Q: Arginine stands out at this site, three in a row along one loop. The target is a bacterial archease domain-containing protein, possibly just one domain of it, and the binder is a nanobody.

Target: MKPRGYRLLPHTADIRLEVRGQDLAGLFATSVTSLFSLLTDRRRVRAAETRTLEVSGRDLEDRLFLLLREALLLFTVDRFLVRSARGKMNRSGVRVEVRGEAFDASRHHAFREIKAVTAHGMVVERIPGGFAARYVIDV

Starting nanobody: EVKLVESGGGLVQPGGSLRLSCAASGSSISDFLMGWYRQTPGKQRDLVADIDDGGSTKYGDSVKGRFTISRDNTKNTVYLQMNSLKPEDTAVYYCYGVDDDGRDYWGQGTQVTVSS

The two are predicted to dock like this:
């Protein structure tokens, strides 16, 4: 498995992911782009506009959950699709800048509905070569 | 690193045909989404057509039925067959690619002019 990226884990009904990054900022950024790879072919999303997601949380799992919830709202509320992301950790949270564009049915196809990110059982841990996160996406 | 070079542009009469080629060098494009955009002065680049690594295509509304995108991965090349050309097709045409890491590559562009 590459030191950065994601893979699907076995699950009966929902989607379970493992995401990896070489550092925490990369892990969080990749978690956001992985969410959007489940939604659409990101290669057809232009990096035309910038949005910023910033969350504060008590621990790494709380921060990841809040970040992914905010990222999902970019699509469900604002109809914004993410092409790429860059993260920065700070003392009380995480800031992720995303680039993308508004959903356009003539160019984009939504693969599936994502209802929620599940907070229970979410794990962020150090691994050889970086960090990994595991969690479930309700579809 | 991938370098994209367009060719085949030029002057053509309305109703005519033209075939653009985009030769890629540096790495294989077999896993890329490849495509063509066009731009007139003062306007944003508009999608003309794209084709993914599995052969799935998308076309801009104004070119559907007249233009055909294809790829030949053995030649590392993408083509745009343009038929029934209209004056409004006059633009600079750019080859475009996206690798599996999401990185964009653009050619320098080739002029297509449709005029009497």
């Amino acid at each position: 498995m590459k030191p950065r990226g994601y893979r699907l884990l076995p699950h009966t009904a929902d989607i379970r992911l493992e995401v990896r990054g070489q550092d925490l900022a990369g892990l969080f950024a990749t978690s956001v782009t992985s969410l959007f790879s489940l939604l659409t072919d990101r290669r057809r999303v232009r990096a035309a506009e910038t949005r910023t997601l910033e969350v504060s949380g008590r621990d790494l799992e709380d921060r990841l959950f809040l970040l992914l919830r905010e990222a999902l709202l970019l699509f469900t509320v604002d109809r914004f699709l993410v092409r790429s992301a860059r993260g920065k950790m700070n003392r009380s949270g995480v800031r992720v800048e995303v680039r993308g564009e508004a959903f356009d049915a003539s160019r984009h196809h939504a693969f599936r509905e994502i209802k929620a990110v599940t907070a229970h059982g979410m794990v962020v841990e150090r691994i050889p070569g970086g960090f990994a996160a595991r969690y479930v996406i309700d579809v | 690193e991938v370098k994209l070079v367009e060719s085949g542009g030029g002057l053509v009469q309305p109703g005519g045909s033209l075939r653009l080629s985009c030769a890629a060098s540096g790495s294989s494009i077999s896993d890329f989404l490849m495509g063509w955009y066009r731009q007139t002065p003062g306007k944003q680049r508009d999608l003309v057509a794209d084709i993914d690594d599995g052969g799935s295509t998308k076309y801009g509304d104004s070119v559907k039925g007249r233009f055909t995108i294809s790829r030949d991965n053995t030649k590392n090349t993408v083509y745009l067959q343009m038929n029934s050309l209209k004056p409004e097709d006059t633009a600079v045409y750019y080859c475009y690619g996206v690798d599996d890491d999401g990185r964009d590559y653009w050619g320098q562009g080739t002029q297509v002019t449709v005029s009497s």

How should the results be read?

A: Every structure and binding effect is computed, not measured. Numbering runs sequentially along each chain, without an antibody scheme. Swaps are all in the binder, and each mutant is compared with the parent sequence, the best design so far.

Q: Would L33E+D53Q+G102W help or hurt the interaction?

A: Hurt it badly, the prediction says. In the parent, CDR1's Leu33 rests against target Arg43 and Arg44, CDR2's Asp53 forms a salt bridge with Arg43, and CDR3's Gly102 hydrogen-bonds through its backbone to target Arg83, on a strand. The mutant has no reliable placement, and no single swap can be blamed.

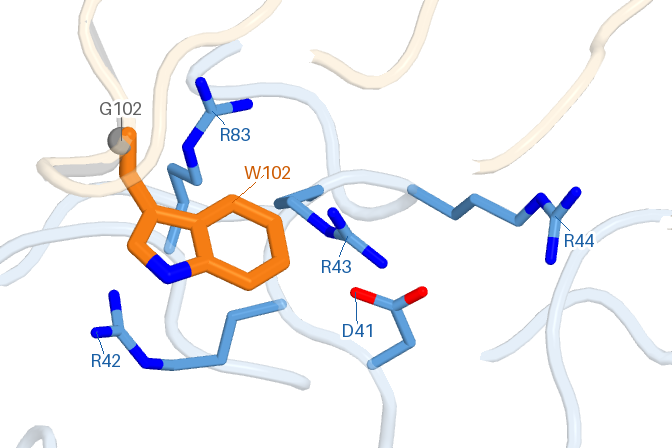
G102W laid onto the parent's pose, with the old residue gray, the new orange, and target Asp41, Arg42, Arg43, Arg44 and Arg83 blue. Only one of the repeated predictions is pictured each time, with dashes for its possible hydrogen bonds; the text goes by what most predictions agree on, which may be fewer bonds.

Q: Would F32L+K58R tighten or loosen the grip?

A: Tighten it, as modelled, so this becomes the parent sequence. CDR1's position 32 only grazes target Arg43 either way. In CDR2, Arg58 lies against target Arg44 as lysine does, but adds hydrogen bonds to the backbones of target Arg44 and Arg107. These may outweigh the nearby like charge and the loss of framework Leu47's contact with Arg107.

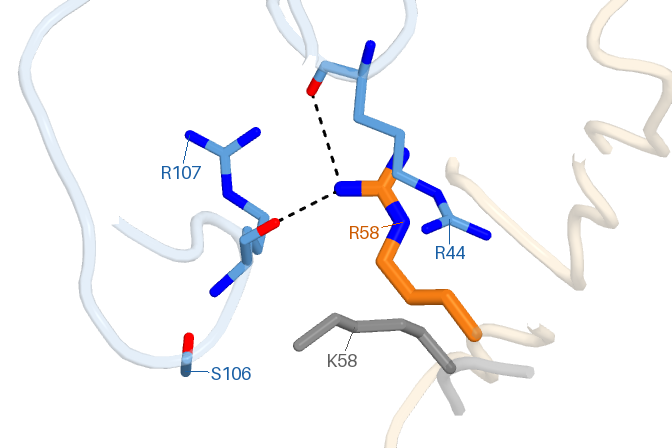
K58R with target Arg44, Ser106 and Arg107.

Q: How does D52N+S56L alter recognition of the target?

A: Predicted recognition worsens sharply. In the parent's CDR2, Asp52 sits near the similarly charged target Asp41, and Ser56 makes a backbone hydrogen bond to target Arg44. Asparagine removes a charge and leucine adds bulk, but no dependable pose shows what goes amiss.

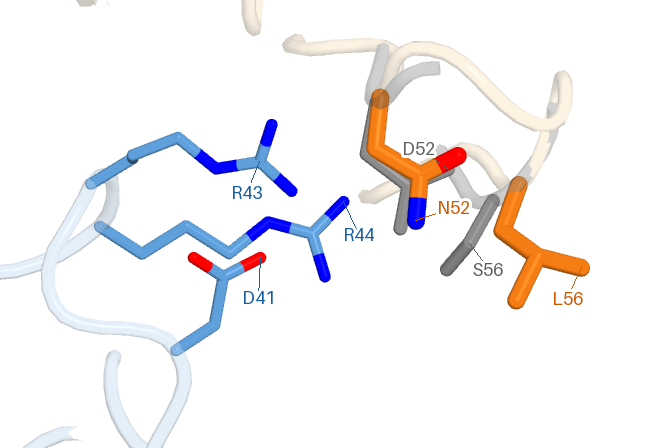
D52N+S56L with target Asp41, Arg43 and Arg44.

Q: Suppose D52W+R58E were introduced. What would happen to binding?

A: It is expected to weaken greatly, with no trustworthy pose. Glutamate cannot donate the hydrogen bonds that binder Arg58 gives the target backbone, and tryptophan may crowd the loop near target Asp41. Either could be responsible.

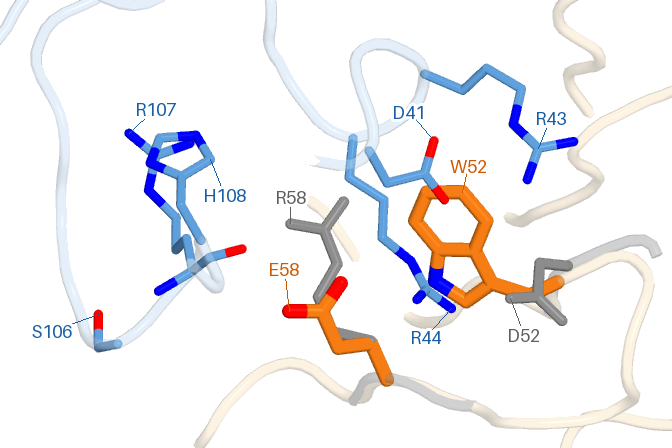
D52W+R58E laid onto the parent's pose, near target Asp41, Arg43, Arg44 and Arg107.

Q: Would S56Q+D104N bind less well than the parent sequence?

A: Yes, far less well by prediction, and its placement is uncertain. Neutralising CDR3's Asp104 forfeits a salt bridge with target Arg83, a plausible cost, though the longer glutamine beside target Arg44 could contribute too.

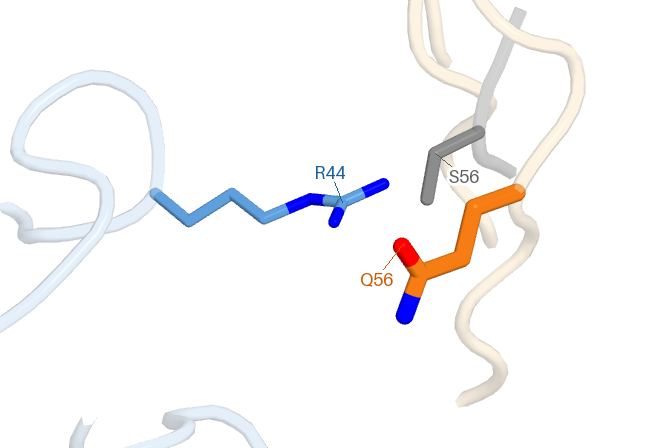
S56Q with target Arg44.

Q: Would L32A+L33F+D53E help or hurt?

A: Hurt, and heavily, with no convincing complex computed. Binder Leu32 only brushes target Arg43, whereas Leu33 and Asp53 engage it directly. Their replacements are chemically similar but larger, so size may matter here.

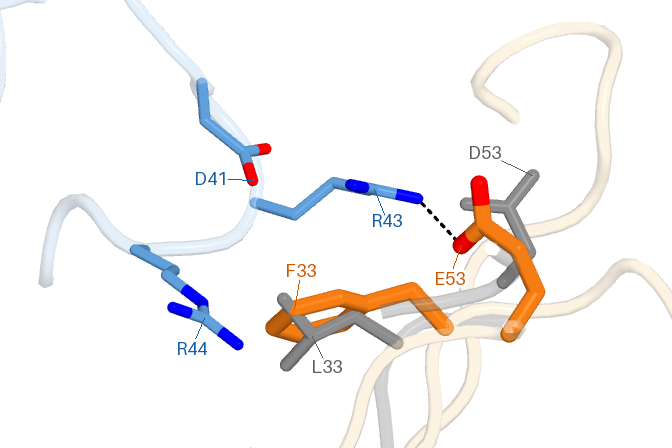
L33F+D53E with target Asp41, Arg43 and Arg44.

Q: Would S30A+R58K+G102V tighten or loosen the hold?

A: The predicted hold tightens, and all three swaps carry forward. CDR1's position 30 makes no lasting contact either way, and Lys58 gives up arginine's hydrogen bonds. Val102 trades glycine's backbone bond for packing against target Arg42, Arg43 and Arg83. Arginine's hydrocarbon stem and flat end can suit a nonpolar neighbour, so valine may help, though its effect is not isolated.

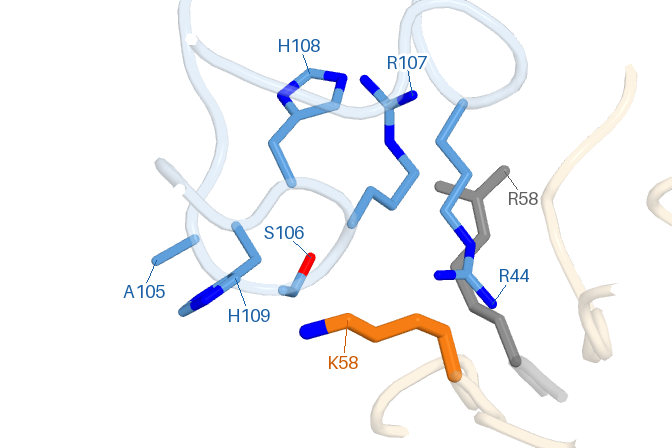
R58K with target Arg44 and Ala105 through His109.

Q: How does K58R alone alter recognition?

A: Recognition improves in the model, giving a new parent sequence. Arg58 again bonds to the backbones of target Arg44 and Arg107, apparently outweighing repulsion from their side chains. Elsewhere, binder Tyr96 gains a hydrogen bond to target Arg83, while framework Tyr37 loses one to target Arg46.

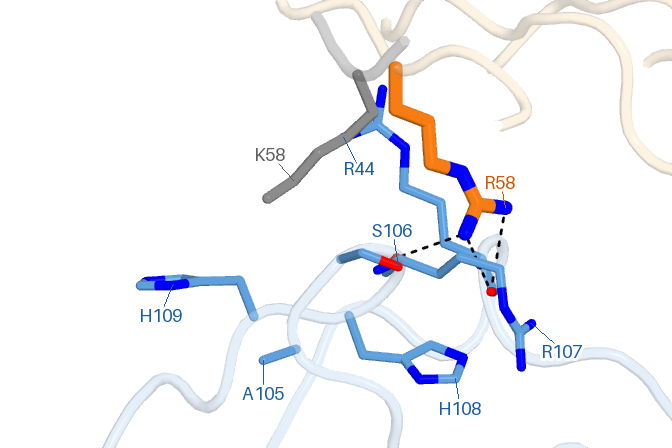
K58R with target Arg44 and Ala105 through His109.

Q: Suppose the binder takes D52A+Y96L. What happens?

A: Binding is predicted to improve, and both swaps stay. In this parent, Asp52 forms a salt bridge with target Arg44 but lies near target Asp41; alanine merely skims Arg43 and Arg44. In CDR3, Leu96 loses tyrosine's bond to Arg83 and makes no steady contact. Those losses do not explain a gain, though relief of repulsion from Asp41 might.

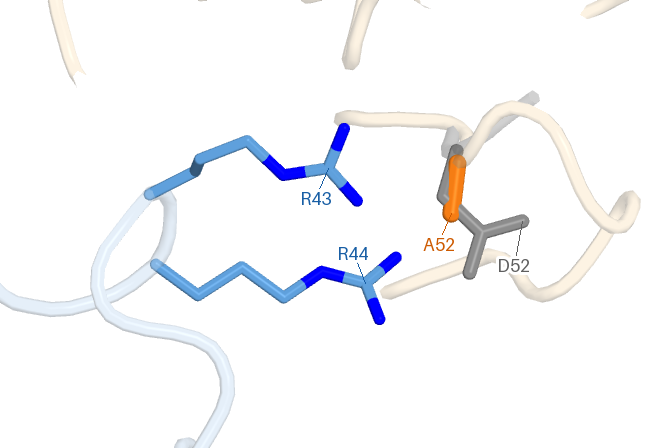
D52A with target Arg43 and Arg44.

Q: Would L33D+V102E bind less well than this parent?

A: Yes, modelled binding is much poorer, without a credible pose. Acids might seem natural partners for arginines, but binder Leu33 and Val102 supply nonpolar packing against them. Charge appears to be no substitute at one or both positions.

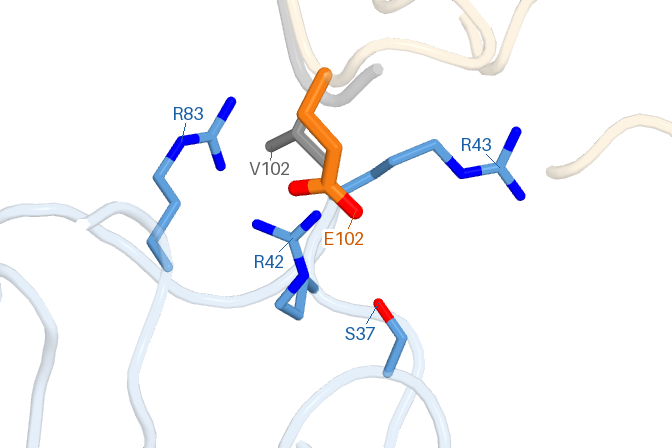
V102E laid onto the parent's pose, near target Ser37, Arg42, Arg43 and Arg83.

Q: Would D50E help or hurt the interaction?

A: Hurt it severely, according to the prediction. Glu50, in CDR2, keeps the salt bridge to target Arg44 but no longer nestles against it. Binder Ser56 loses its backbone bond to that arginine, and Arg58 loses both its bond and its packing there. One extra methylene seems to unsettle the whole arrangement.

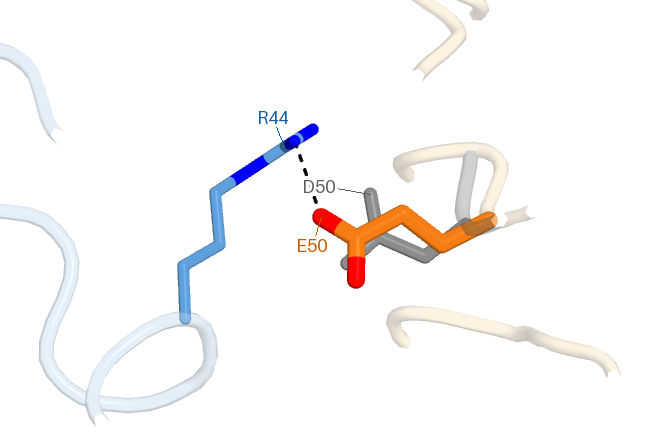
D50E with target Arg44.

Q: Would D31Y+D50E+V102I tighten or loosen the grip?

A: The computed grip loosens greatly. CDR1's position 31 still hardly reaches target Arg43, and Ile102 meets the same arginines as valine. Glu50 keeps both packing and salt bridge here, yet binder Arg58 again loses its bond to target Arg44's backbone. Given its effect alone, D50E is the likeliest cause.

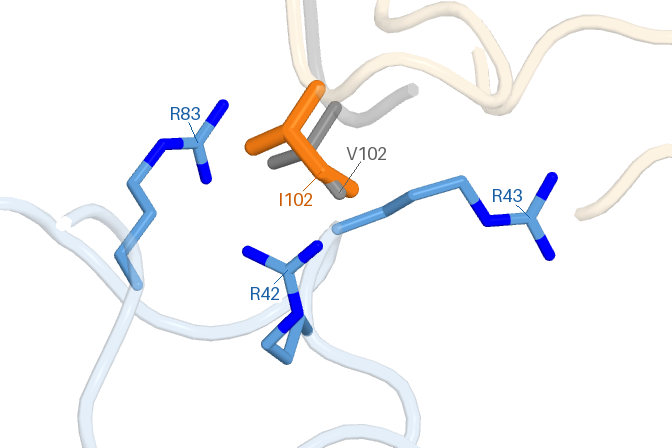
V102I with target Arg42, Arg43 and Arg83.

Q: How does S56G+V102G+D104R alter recognition?

A: It is predicted to become far worse, with no settled pose. The glycines remove the serine side chain that now also bonds to target Arg44, along with valine's packing surface. Arg104 puts a positive charge where target Arg83 has an acidic partner. Any of these could contribute.

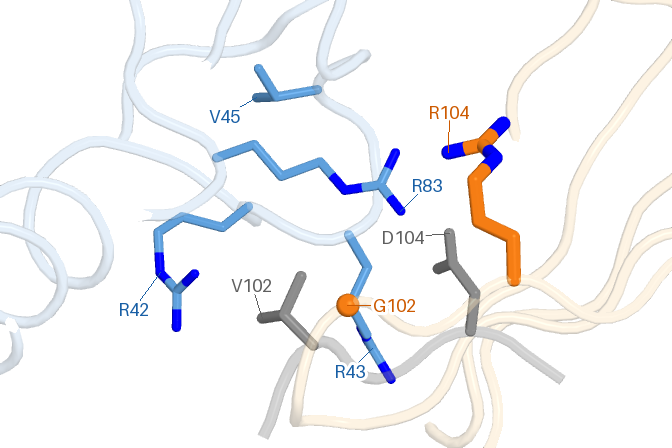
V102G+D104R with target Arg42, Arg43, Val45 and Arg83.

Q: Suppose L32F+S56E were introduced. What would binding do?

A: It is expected to weaken. Position 32 stays marginal, while Glu56 keeps the backbone bond and replaces serine's other hydrogen bond with a salt bridge to target Arg44. However, binder Asp50 loses its packing on that arginine and Arg58 its bond, which may cost more than the bridge gains.

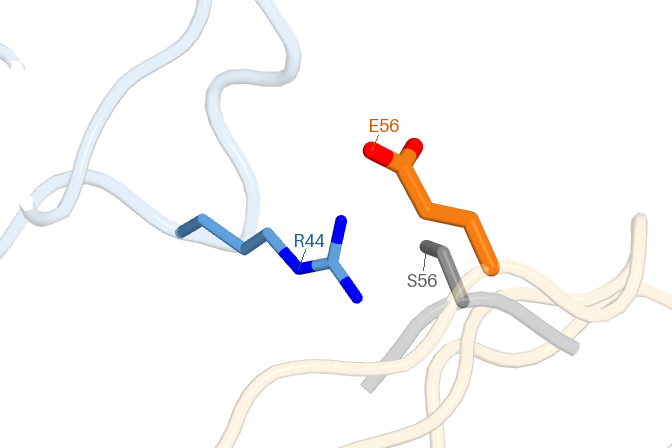
S56E with target Arg44.

Q: Would L32E+A52D bind less well than the parent sequence?

A: Yes, much less well, as modelled. Glu32 scarcely meets target Arg43. Asp52 regains its salt bridge with target Arg44 but again sits near Asp41, and binder Ser56 loses a hydrogen bond to Arg44. This fits an acid being unwelcome at 52, though Glu32 may share the blame.

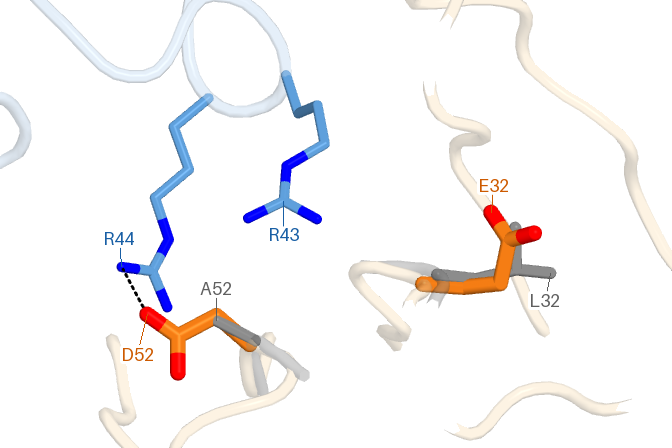
L32E+A52D with target Arg43 and Arg44.

Q: Which design comes out best?

A: The one carrying S30A+F32L+D52A+K58R+Y96L+G102V. It is predicted to bind far better than the start, with a confidently modelled interface.

Final nanobody: EVKLVESGGGLVQPGGSLRLSCAASGSSIADLLMGWYRQTPGKQRDLVADIADGGSTRYGDSVKGRFTISRDNTKNTVYLQMNSLKPEDTAVYYCLGVDDDVRDYWGQGTQVTVSS

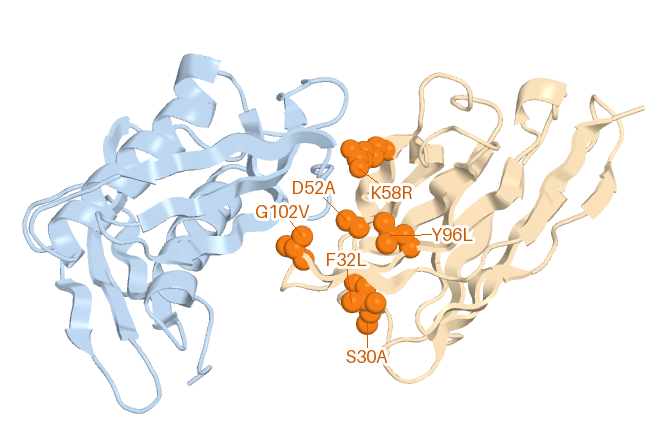
The final complex, target pale blue and binder pale orange, with side chains that differ from the start as orange spheres.

Q: What does this target want from a binder?

A: The predictions favor aspartates at binder positions 50, 53 and 104, paired with target Arg44, Arg43 and Arg83 respectively, and nonpolar Leu33, Val98 and Val102 against the arginine cluster. They also favor a small, polar Ser56 beside Arg44, and arginine over lysine at 58 to reach the target backbone.

They disfavor lengthening Asp50 and, on the less certain evidence of combined swaps, removing Asp104's charge or placing acids at 33, 52, 56, 58 or 102. Even on this positive surface, negative charge seems useful only where it preserves the surrounding packing and hydrogen bonds.